Interviewer: What chemical problem does this site on Radial spoke head 14 homolog pose?

Designer: Its largely helical surface mixes nonpolar and aromatic side chains with charges of both signs. A binder has to cover the greasy patches while leaving each nearby charge a partner or access to water. Nothing here is measured: all structures and binding effects are predictions.

Interviewer: The target sequence is: GAKGIVSSGLIPLLVRKLHREEENIQEILLDTLAACLQEDATEALNSRVVPFLKEKLLSPNDNIRCKAARTLIAVSIPLEGKKQMWRHDVIPILVHLLRDPVEEVKANAAGALMYATVTTEGKYAALDADAIHSLLRLLASSLQKARLNAIKALTMLAEAPEGRRILRAHVHALRVLEVGDPSKTVQRAAQVAIKVIEWKP

The starting design, an 83-residue minibinder, is: MTKEQLDQEALDFVNETRKLVKEIEKRREESGDDDPDWQLPPPLNQGIDKMSDEEALELFKNEVFDYLPLALQAWASGEYDDD

Here is the predicted structure of the unmutated complex.
Amino acid sequence: GAKGIVSSGLIPLLVRKLHREEENIQEILLDTLAACLQEDATEALNSRVVPFLKEKLLSPNDNIRCKAARTLIAVSIPLEGKKQMWRHDVIPILVHLLRDPVEEVKANAAGALMYATVTTEGKYAALDADAIHSLLRLLASSLQKARLNAIKALTMLAEAPEGRRILRAHVHALRVLEVGDPSKTVQRAAQVAIKVIEWKP
Amino acid sequence: MTKEQLDQEALDFVNETRKLVKEIEKRREESGDDDPDWQLPPPLNQGIDKMSDEEALELFKNEVFDYLPLALQAWASGEYDDD
Repeated sequence: GAKGIVSSGLIPLLVRKLHREEENIQEILLDTLAACLQEDATEALNSRVVPFLKEKLLSPNDNIRCKAARTLIAVSIPLEGKKQMWRHDVIPILVHLLRDPVEEVKANAAGALMYATVTTEGKYAALDADAIHSLLRLLASSLQKARLNAIKALTMLAEAPEGRRILRAHVHALRVLEVGDPSKTVQRAAQVAIKVIEWKP
Repeated sequence: MTKEQLDQEALDFVNETRKLVKEIEKRREESGDDDPDWQLPPPLNQGIDKMSDEEALELFKNEVFDYLPLALQAWASGEYDDD
């Protein structure tokens, strides 16, 4: 499985094969890569995976965009991945994908953003790209994962004063989820987001 | 996740928080503005950039993790939320 691929040093070969294959094979390889990167992303990060995924975020193929964004969630977990996402200007593209026509692409973009905005550079790149307004729209998504990831990304952006200033006018959207979302996990995440946004000295 | 990995993730988060505090202070100085929104919420406004790593880890373990979303901290540490 994924652990076997990682322990056998096959990730660089997987990334090279990904570059050479047709889209239907790329879809399969992206799923495998995402699983492997949750175990260890180091070899992929050393094999130019971030620039490749950046290009695939712009693919006209919905499945490729979706799987590229999902793979970037795994890439963004380690600090080096967060740094490469900022360095390669991936964050503005992810913010653009928050308005993608495909709901799962939006959810995966928000997931990658919540990790990428842990860093100072990532927070300000997302704020500068106007991520907050697109994330706020995602709170109305029918997909629980999209609502949850959006709340978590908004919470990370609310750590910055510039984010809190914008979000203070929009707390009502989070209160709707805090009281009425069918998911208790979403309710709790909304509660925490509100505490961060409304904090006063 | 081993204890060593968890300790390293917590320290990485502390260092990212220190960097954030310094950047916000820089932006406040450049703006010339005393808006209360420039102040970070406690415990982040308690001098984390000036305390030892051990003190900062204790602060995060006991105060910031309870204040910030724990699910997001676990997510940042490499766990996906699929509950």

The first step changes Pro69 to Met in a binder loop. What happens?

Designer: It is expected to hurt badly. Pro69 has no steady contact with the target, yet with Met the binder cannot be placed reliably. Proline restricts the backbone, so it may hold this loop in a useful shape. The starting design remains the current lead.

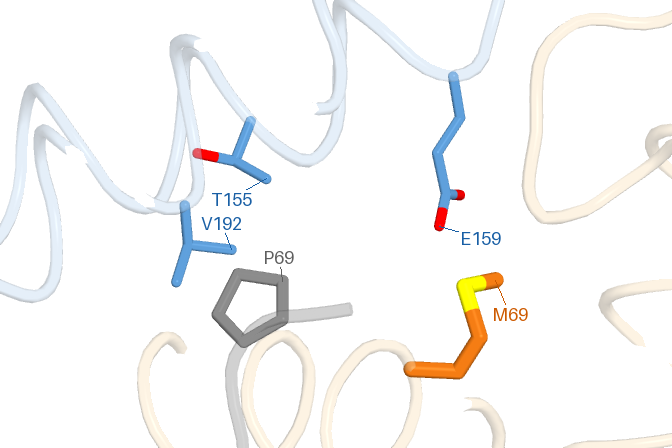
Pro69 to Met, with the old side chain in gray, the new in orange, and target residues Thr155, Glu159 and Val192 in blue. Here and below, any dashes link polar atoms that lie close in one sampled model; the text counts only contacts that most of the models share.

Interviewer: What about Ala74 to Leu, in the binder's third helix?

Designer: That is expected to help, and it becomes the current lead. Ala74 makes no lasting contact, whereas Leu rests against the target's Met114, Tyr115, Val118 and Met156 and forms a backbone hydrogen bond with its Lys82. The larger side chain plausibly reaches a nonpolar patch that alanine cannot.

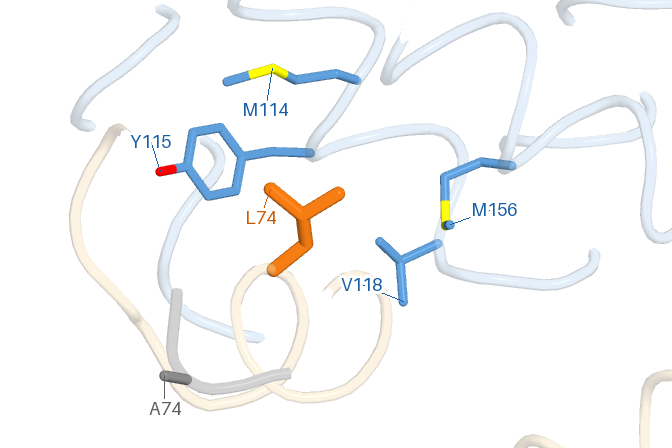
Ala74 to Leu, with target Met114, Tyr115, Val118 and Met156.

Interviewer: And Asp66 to Glu in the second helix, together with Leu70 to Asp in the third?

Designer: The pair is expected to help, and both join Leu74 in the current lead. Position 66 trades a salt bridge with target Lys195 for one with Arg188. Position 70 gives up packing against target Lys152, Thr155 and Met156 for a salt bridge with Lys152. The binder also shifts, bringing its first helix against target Leu79 and Val118. Acids seem to suit these basic neighbors, but neither edit can be credited alone.

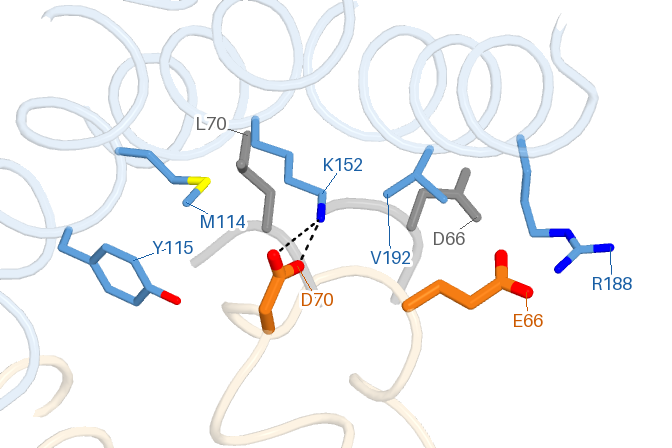
Asp66 to Glu and Leu70 to Asp, with target Met114, Tyr115, Lys152, Arg188 and Val192.

Interviewer: How does Ala71 to Ser, also in the third helix, fare?

Designer: It is expected to help and is carried into the current lead. Alanine only grazes target Ile77 and Tyr115, while serine makes a backbone hydrogen bond with Tyr115. Binder Trp38 also gains contact with target Arg165, and binder Pro69 with target Met156, so the benefit may be spread across the interface.

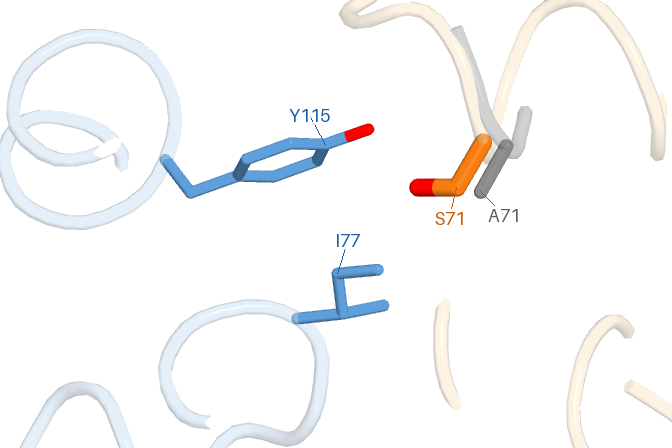
Ala71 to Ser, with target Ile77 and Tyr115.

Interviewer: What does Trp38 to Gln do, in the loop after the first helix?

Designer: This edit is expected to hurt, so Trp stays. Tryptophan lies across the target's Pro161, Glu162 and Arg165, and glutamine keeps only Pro161. The broad ring probably covers surface that a slimmer polar side chain leaves open.

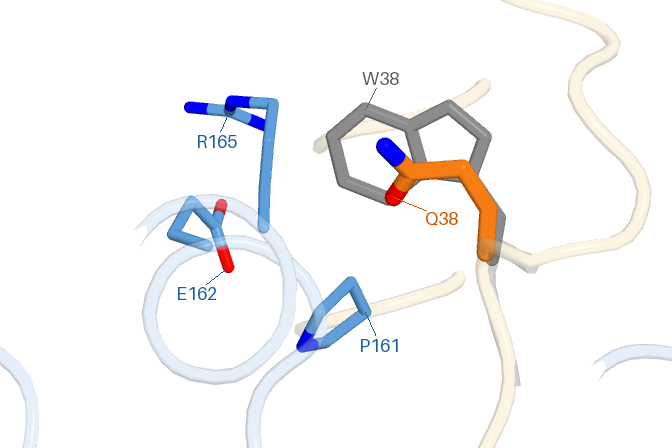
Trp38 to Gln, with target Pro161, Glu162 and Arg165.

Interviewer: And Thr17 to Ser, in the first helix?

Designer: Little difference is expected, and the current lead stands. Neither side chain touches the target steadily. Nearby, binder Glu9 gains a salt bridge with target Lys82 while binder Lys19 loses one with target Glu121, and such changes may cancel.

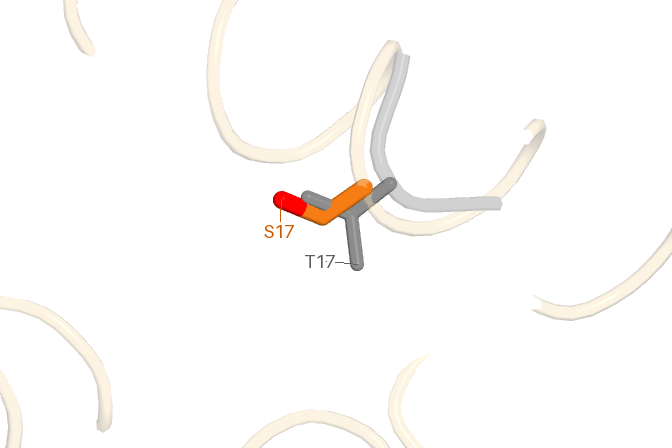
Thr17 to Ser, with no target residue close enough to draw.

Interviewer: What comes of the loop edit Pro42 to Ser?

Designer: It is expected to be neutral and is not kept. Both residues sit against target Trp199, so that contact does not appear to need the proline ring.

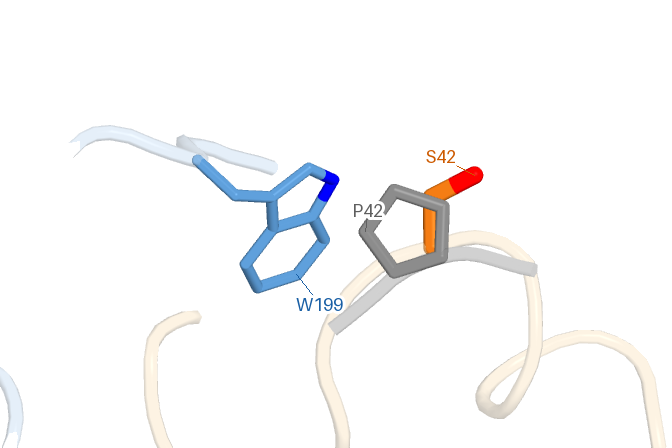
Pro42 to Ser, with target Trp199.

Interviewer: How about Arg27 to Trp, in the first helix?

Designer: That is expected to hurt a great deal, and it is dropped. Arginine leans on target Tyr124 and forms a salt bridge with target Glu162. Tryptophan holds neither, and binder Glu23 also loses contact with target Thr120 and Tyr124. A long, flexible chain with a positive tip seems to serve the aromatic and the acid at once.

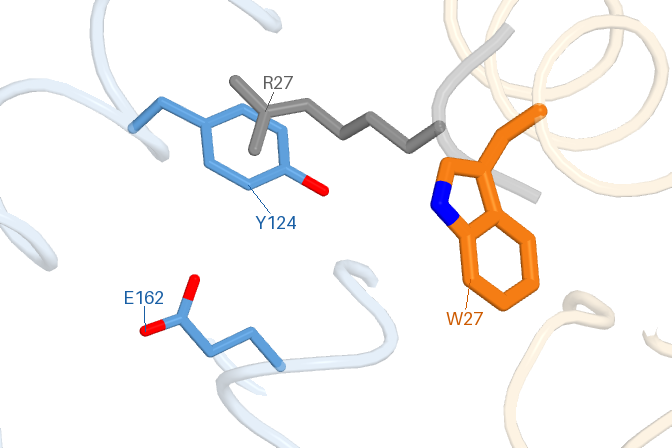
Arg27 to Trp, with target Tyr124 and Glu162.

Interviewer: And Arg27 to Tyr?

Designer: It too is expected to hurt severely, so Arg stays. Tyrosine finds no steady partner in place of target Tyr124 and Glu162, and binder Asp37 loses its salt bridge with target Arg164. Two different rings fare alike, suggesting that aromatic bulk cannot replace arginine's charge and reach.

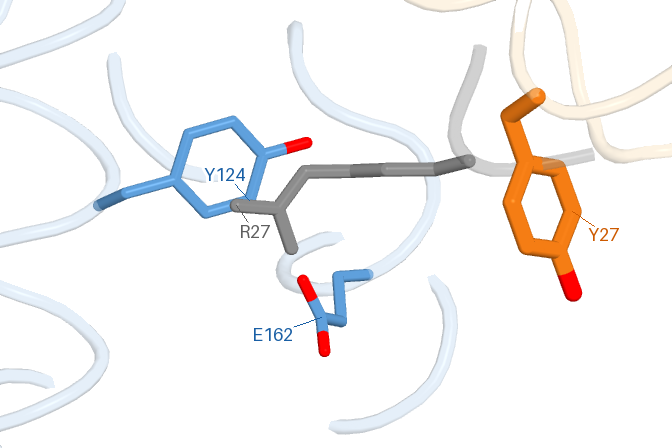
Arg27 to Tyr, with target Tyr124 and Glu162.

Interviewer: What if one step combines the loop edits Trp38 to Gln and Gln39 to Glu?

Designer: Together they are expected to hurt, and neither is kept. In place of tryptophan's packing, binder Gln38 only brushes target Pro161, Arg164 and Arg168. Position 39 retains its backbone hydrogen bond with target Arg164 but moves from the target's Trp199 to its Pro201. Since Trp38 to Gln is unfavorable alone, losing the ring could be explanation enough.

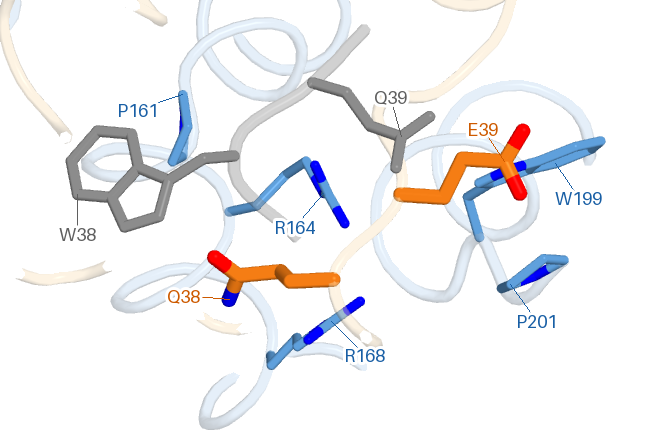
Trp38 to Gln and Gln39 to Glu, with target Pro161, Arg164, Arg168, Trp199 and Pro201.

Interviewer: And Phe13 to His, in the first helix, paired with Gln39 to Glu?

Designer: The pair is expected neither to help nor to hurt, leaving the current lead unchanged. Histidine meets target Val118 as phenylalanine does. Binder Glu39 loses glutamine's contact with target Trp199 but keeps the backbone bond with target Arg164. New contacts, including binder Pro41 against that tryptophan, may compensate.

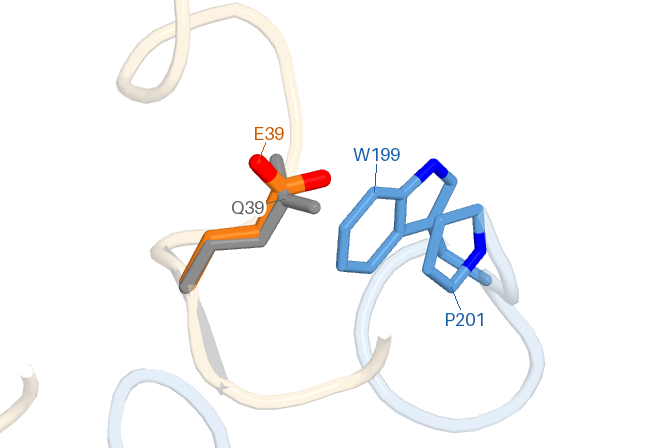
Gln39 to Glu, with target Trp199 and Pro201.

Interviewer: What happens with Ser71 to His, in the third helix?

Designer: No real change is expected, so Ser stays. Histidine gives up the backbone hydrogen bond with target Tyr115 and instead packs against that residue and target Ile77. Either interaction seems to serve, whereas the original alanine offers little of either.

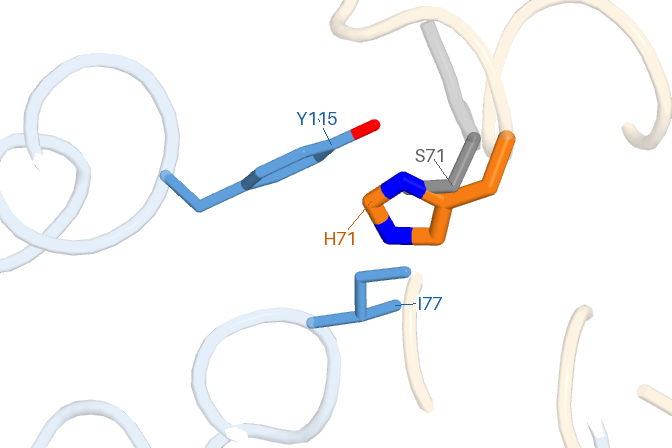
Ser71 to His, with target Ile77 and Tyr115.

Interviewer: How do Phe13 to His and Trp38 to Gln fare together?

Designer: They are expected to hurt sharply and are discarded. Position 13 leaves target Val118 and merely skims Ile77, while position 38 keeps only faint contact with target Pro161 and Arg165. Binder Asp37 also loses its backbone hydrogen bond with target Arg164. The cost exceeds that of Trp38 to Gln alone, so His13 may be tolerable only while the loop is well anchored.

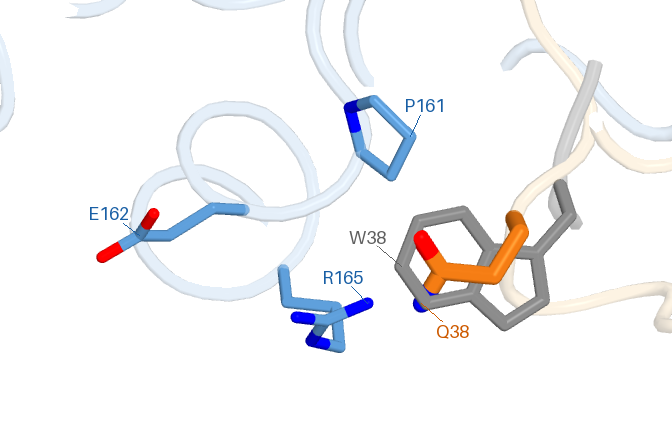
Trp38 to Gln, with target Pro161, Glu162 and Arg165.

Interviewer: What about Asp12 to Ile, in the first helix?

Designer: It is expected to hurt, and Asp stays. Both residues contact target Leu79, so the greasier side chain gains no new partner. Binder Ser71 loses its hydrogen bond with target Tyr115, but the contacts at position 12 do not explain the result.

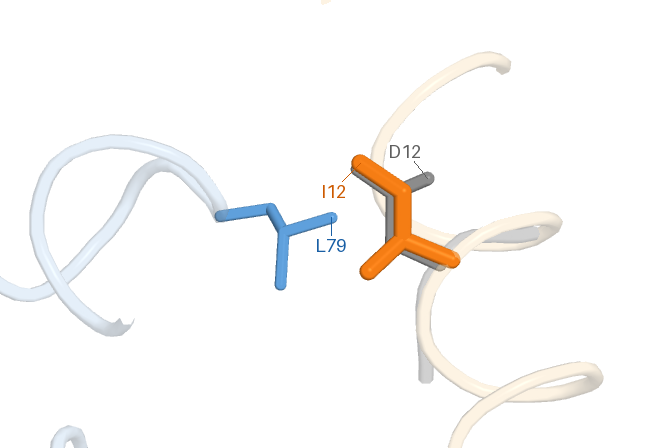
Asp12 to Ile, with target Leu79.

Interviewer: And the loop edit Trp38 to Glu?

Designer: This is expected to hurt as well, and it is set aside. Glutamate keeps contact with target Pro161 and forms a salt bridge with Arg165, but no longer covers Glu162. Neighboring binder Asp37 loses its salt bridge with target Arg164. A matching charge apparently does not make up for the ring.

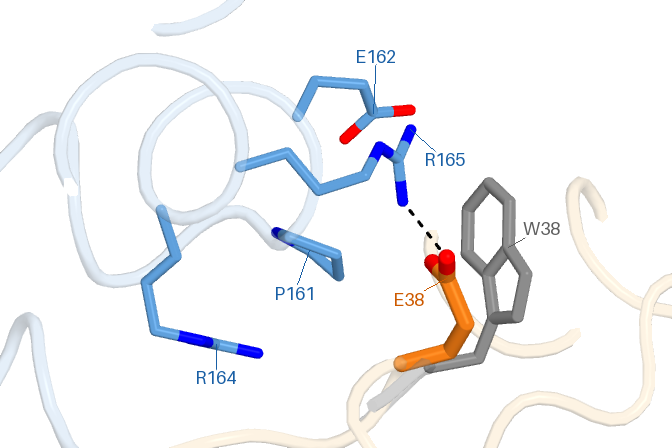
Trp38 to Glu, with target Pro161, Glu162, Arg164 and Arg165.

Interviewer: What does Leu40 to Ala do in that loop?

Designer: It is expected to hurt, so Leu remains. Leucine only lightly touches target Glu159, Arg164 and Trp199, and alanine actually gains a backbone hydrogen bond with Trp199. However, binder Pro36 leaves target Pro201, and the salt bridge from binder Asp37 to target Arg164 disappears. Leucine may matter mostly for the loop's shape.

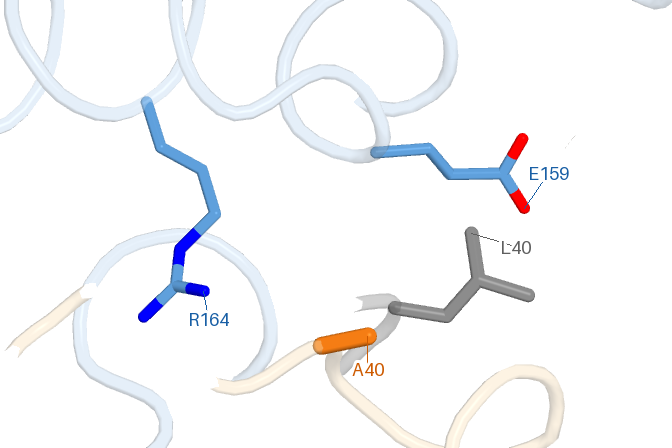
Leu40 to Ala, with target Glu159 and Arg164.

Interviewer: How about Met1 to Trp, at the binder's amino terminus?

Designer: That edit is expected to hurt and is not adopted. Either residue rests on target Ile77, so the ring adds no partner. Elsewhere, binder Glu9 gains a salt bridge with target Lys82, while binder Pro69 leaves target Met156 and binder Ser71 loses its hydrogen bond. These mixed changes offer no clear cause.

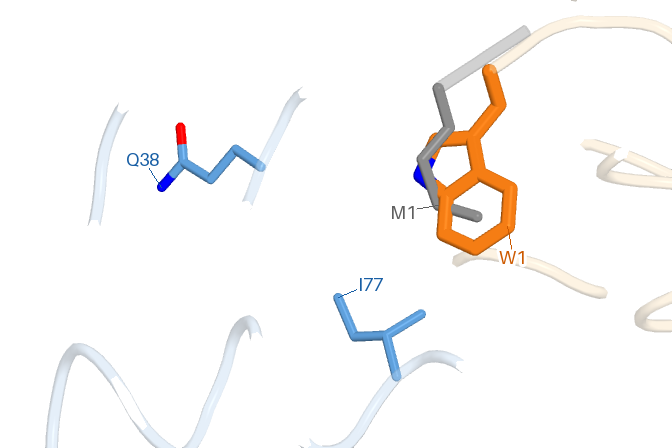
Met1 to Trp, with target Gln38 and Ile77.

Interviewer: And Arg27 to Tyr in the first helix, with Asp33 to Glu in the following loop?

Designer: The combination is expected to hurt greatly, and the current lead stands. Position 27 loses target Tyr124 and Glu162, position 33 loses its salt bridge with target Arg165, and neither replacement makes a steady contact. Arg27 to Tyr is very costly alone, so the share due to Glu33 is unclear.

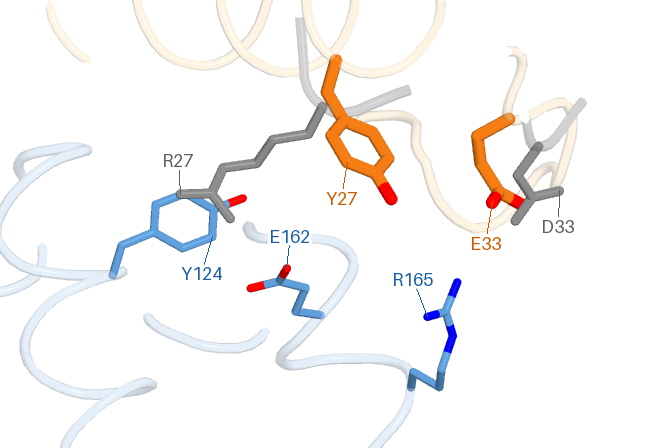
Arg27 to Tyr and Asp33 to Glu, with target Tyr124, Glu162 and Arg165.

Interviewer: Which design comes out best overall?

Designer: The one carrying Ala74 to Leu, Asp66 to Glu, Leu70 to Asp and Ala71 to Ser. It is predicted to be far better than the start, with a confidently modelled interface. Its sequence is: MTKEQLDQEALDFVNETRKLVKEIEKRREESGDDDPDWQLPPPLNQGIDKMSDEEALELFKNEVFEYLPDSLQLWASGEYDDD

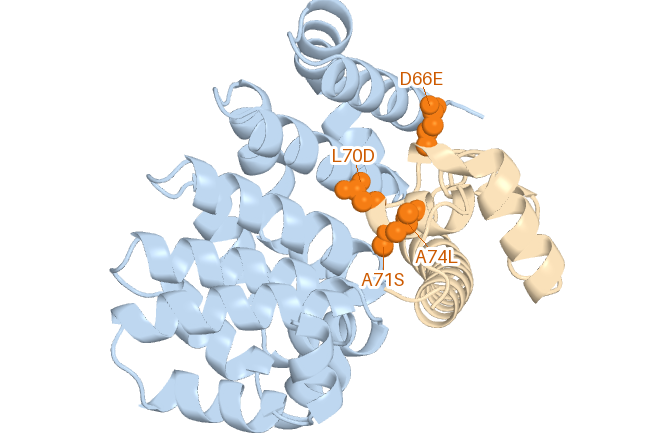
The whole final complex, with the target in pale blue, the binder in pale orange, and side chains that differ from the start as orange spheres.

Interviewer: So what does this target want from a binder?

Designer: The predictions favor a long, positive side chain at binder position 27, meeting target Tyr124 and Glu162, and a broad ring at 38, over target Pro161, Glu162 and Arg165. Around that ring, binder Asp33 and Asp37 pair with the target's arginines. Acids at 66 and 70, facing target Arg188 and Lys152, are favored as a pair, and either Ser or His at 71 engages target Tyr115. Leucine at 74 is favored when introduced, although it is not among the final design's steady contacts, so its lasting role is uncertain.

The predictions argue against aromatics at 27, Gln or Glu at 38, and the greasier or bulkier choices Ile at 12 and Trp at 1. They also favor keeping binder Pro69 and Leu40, probably for loop shape: a residue with little direct contact is not necessarily free to change.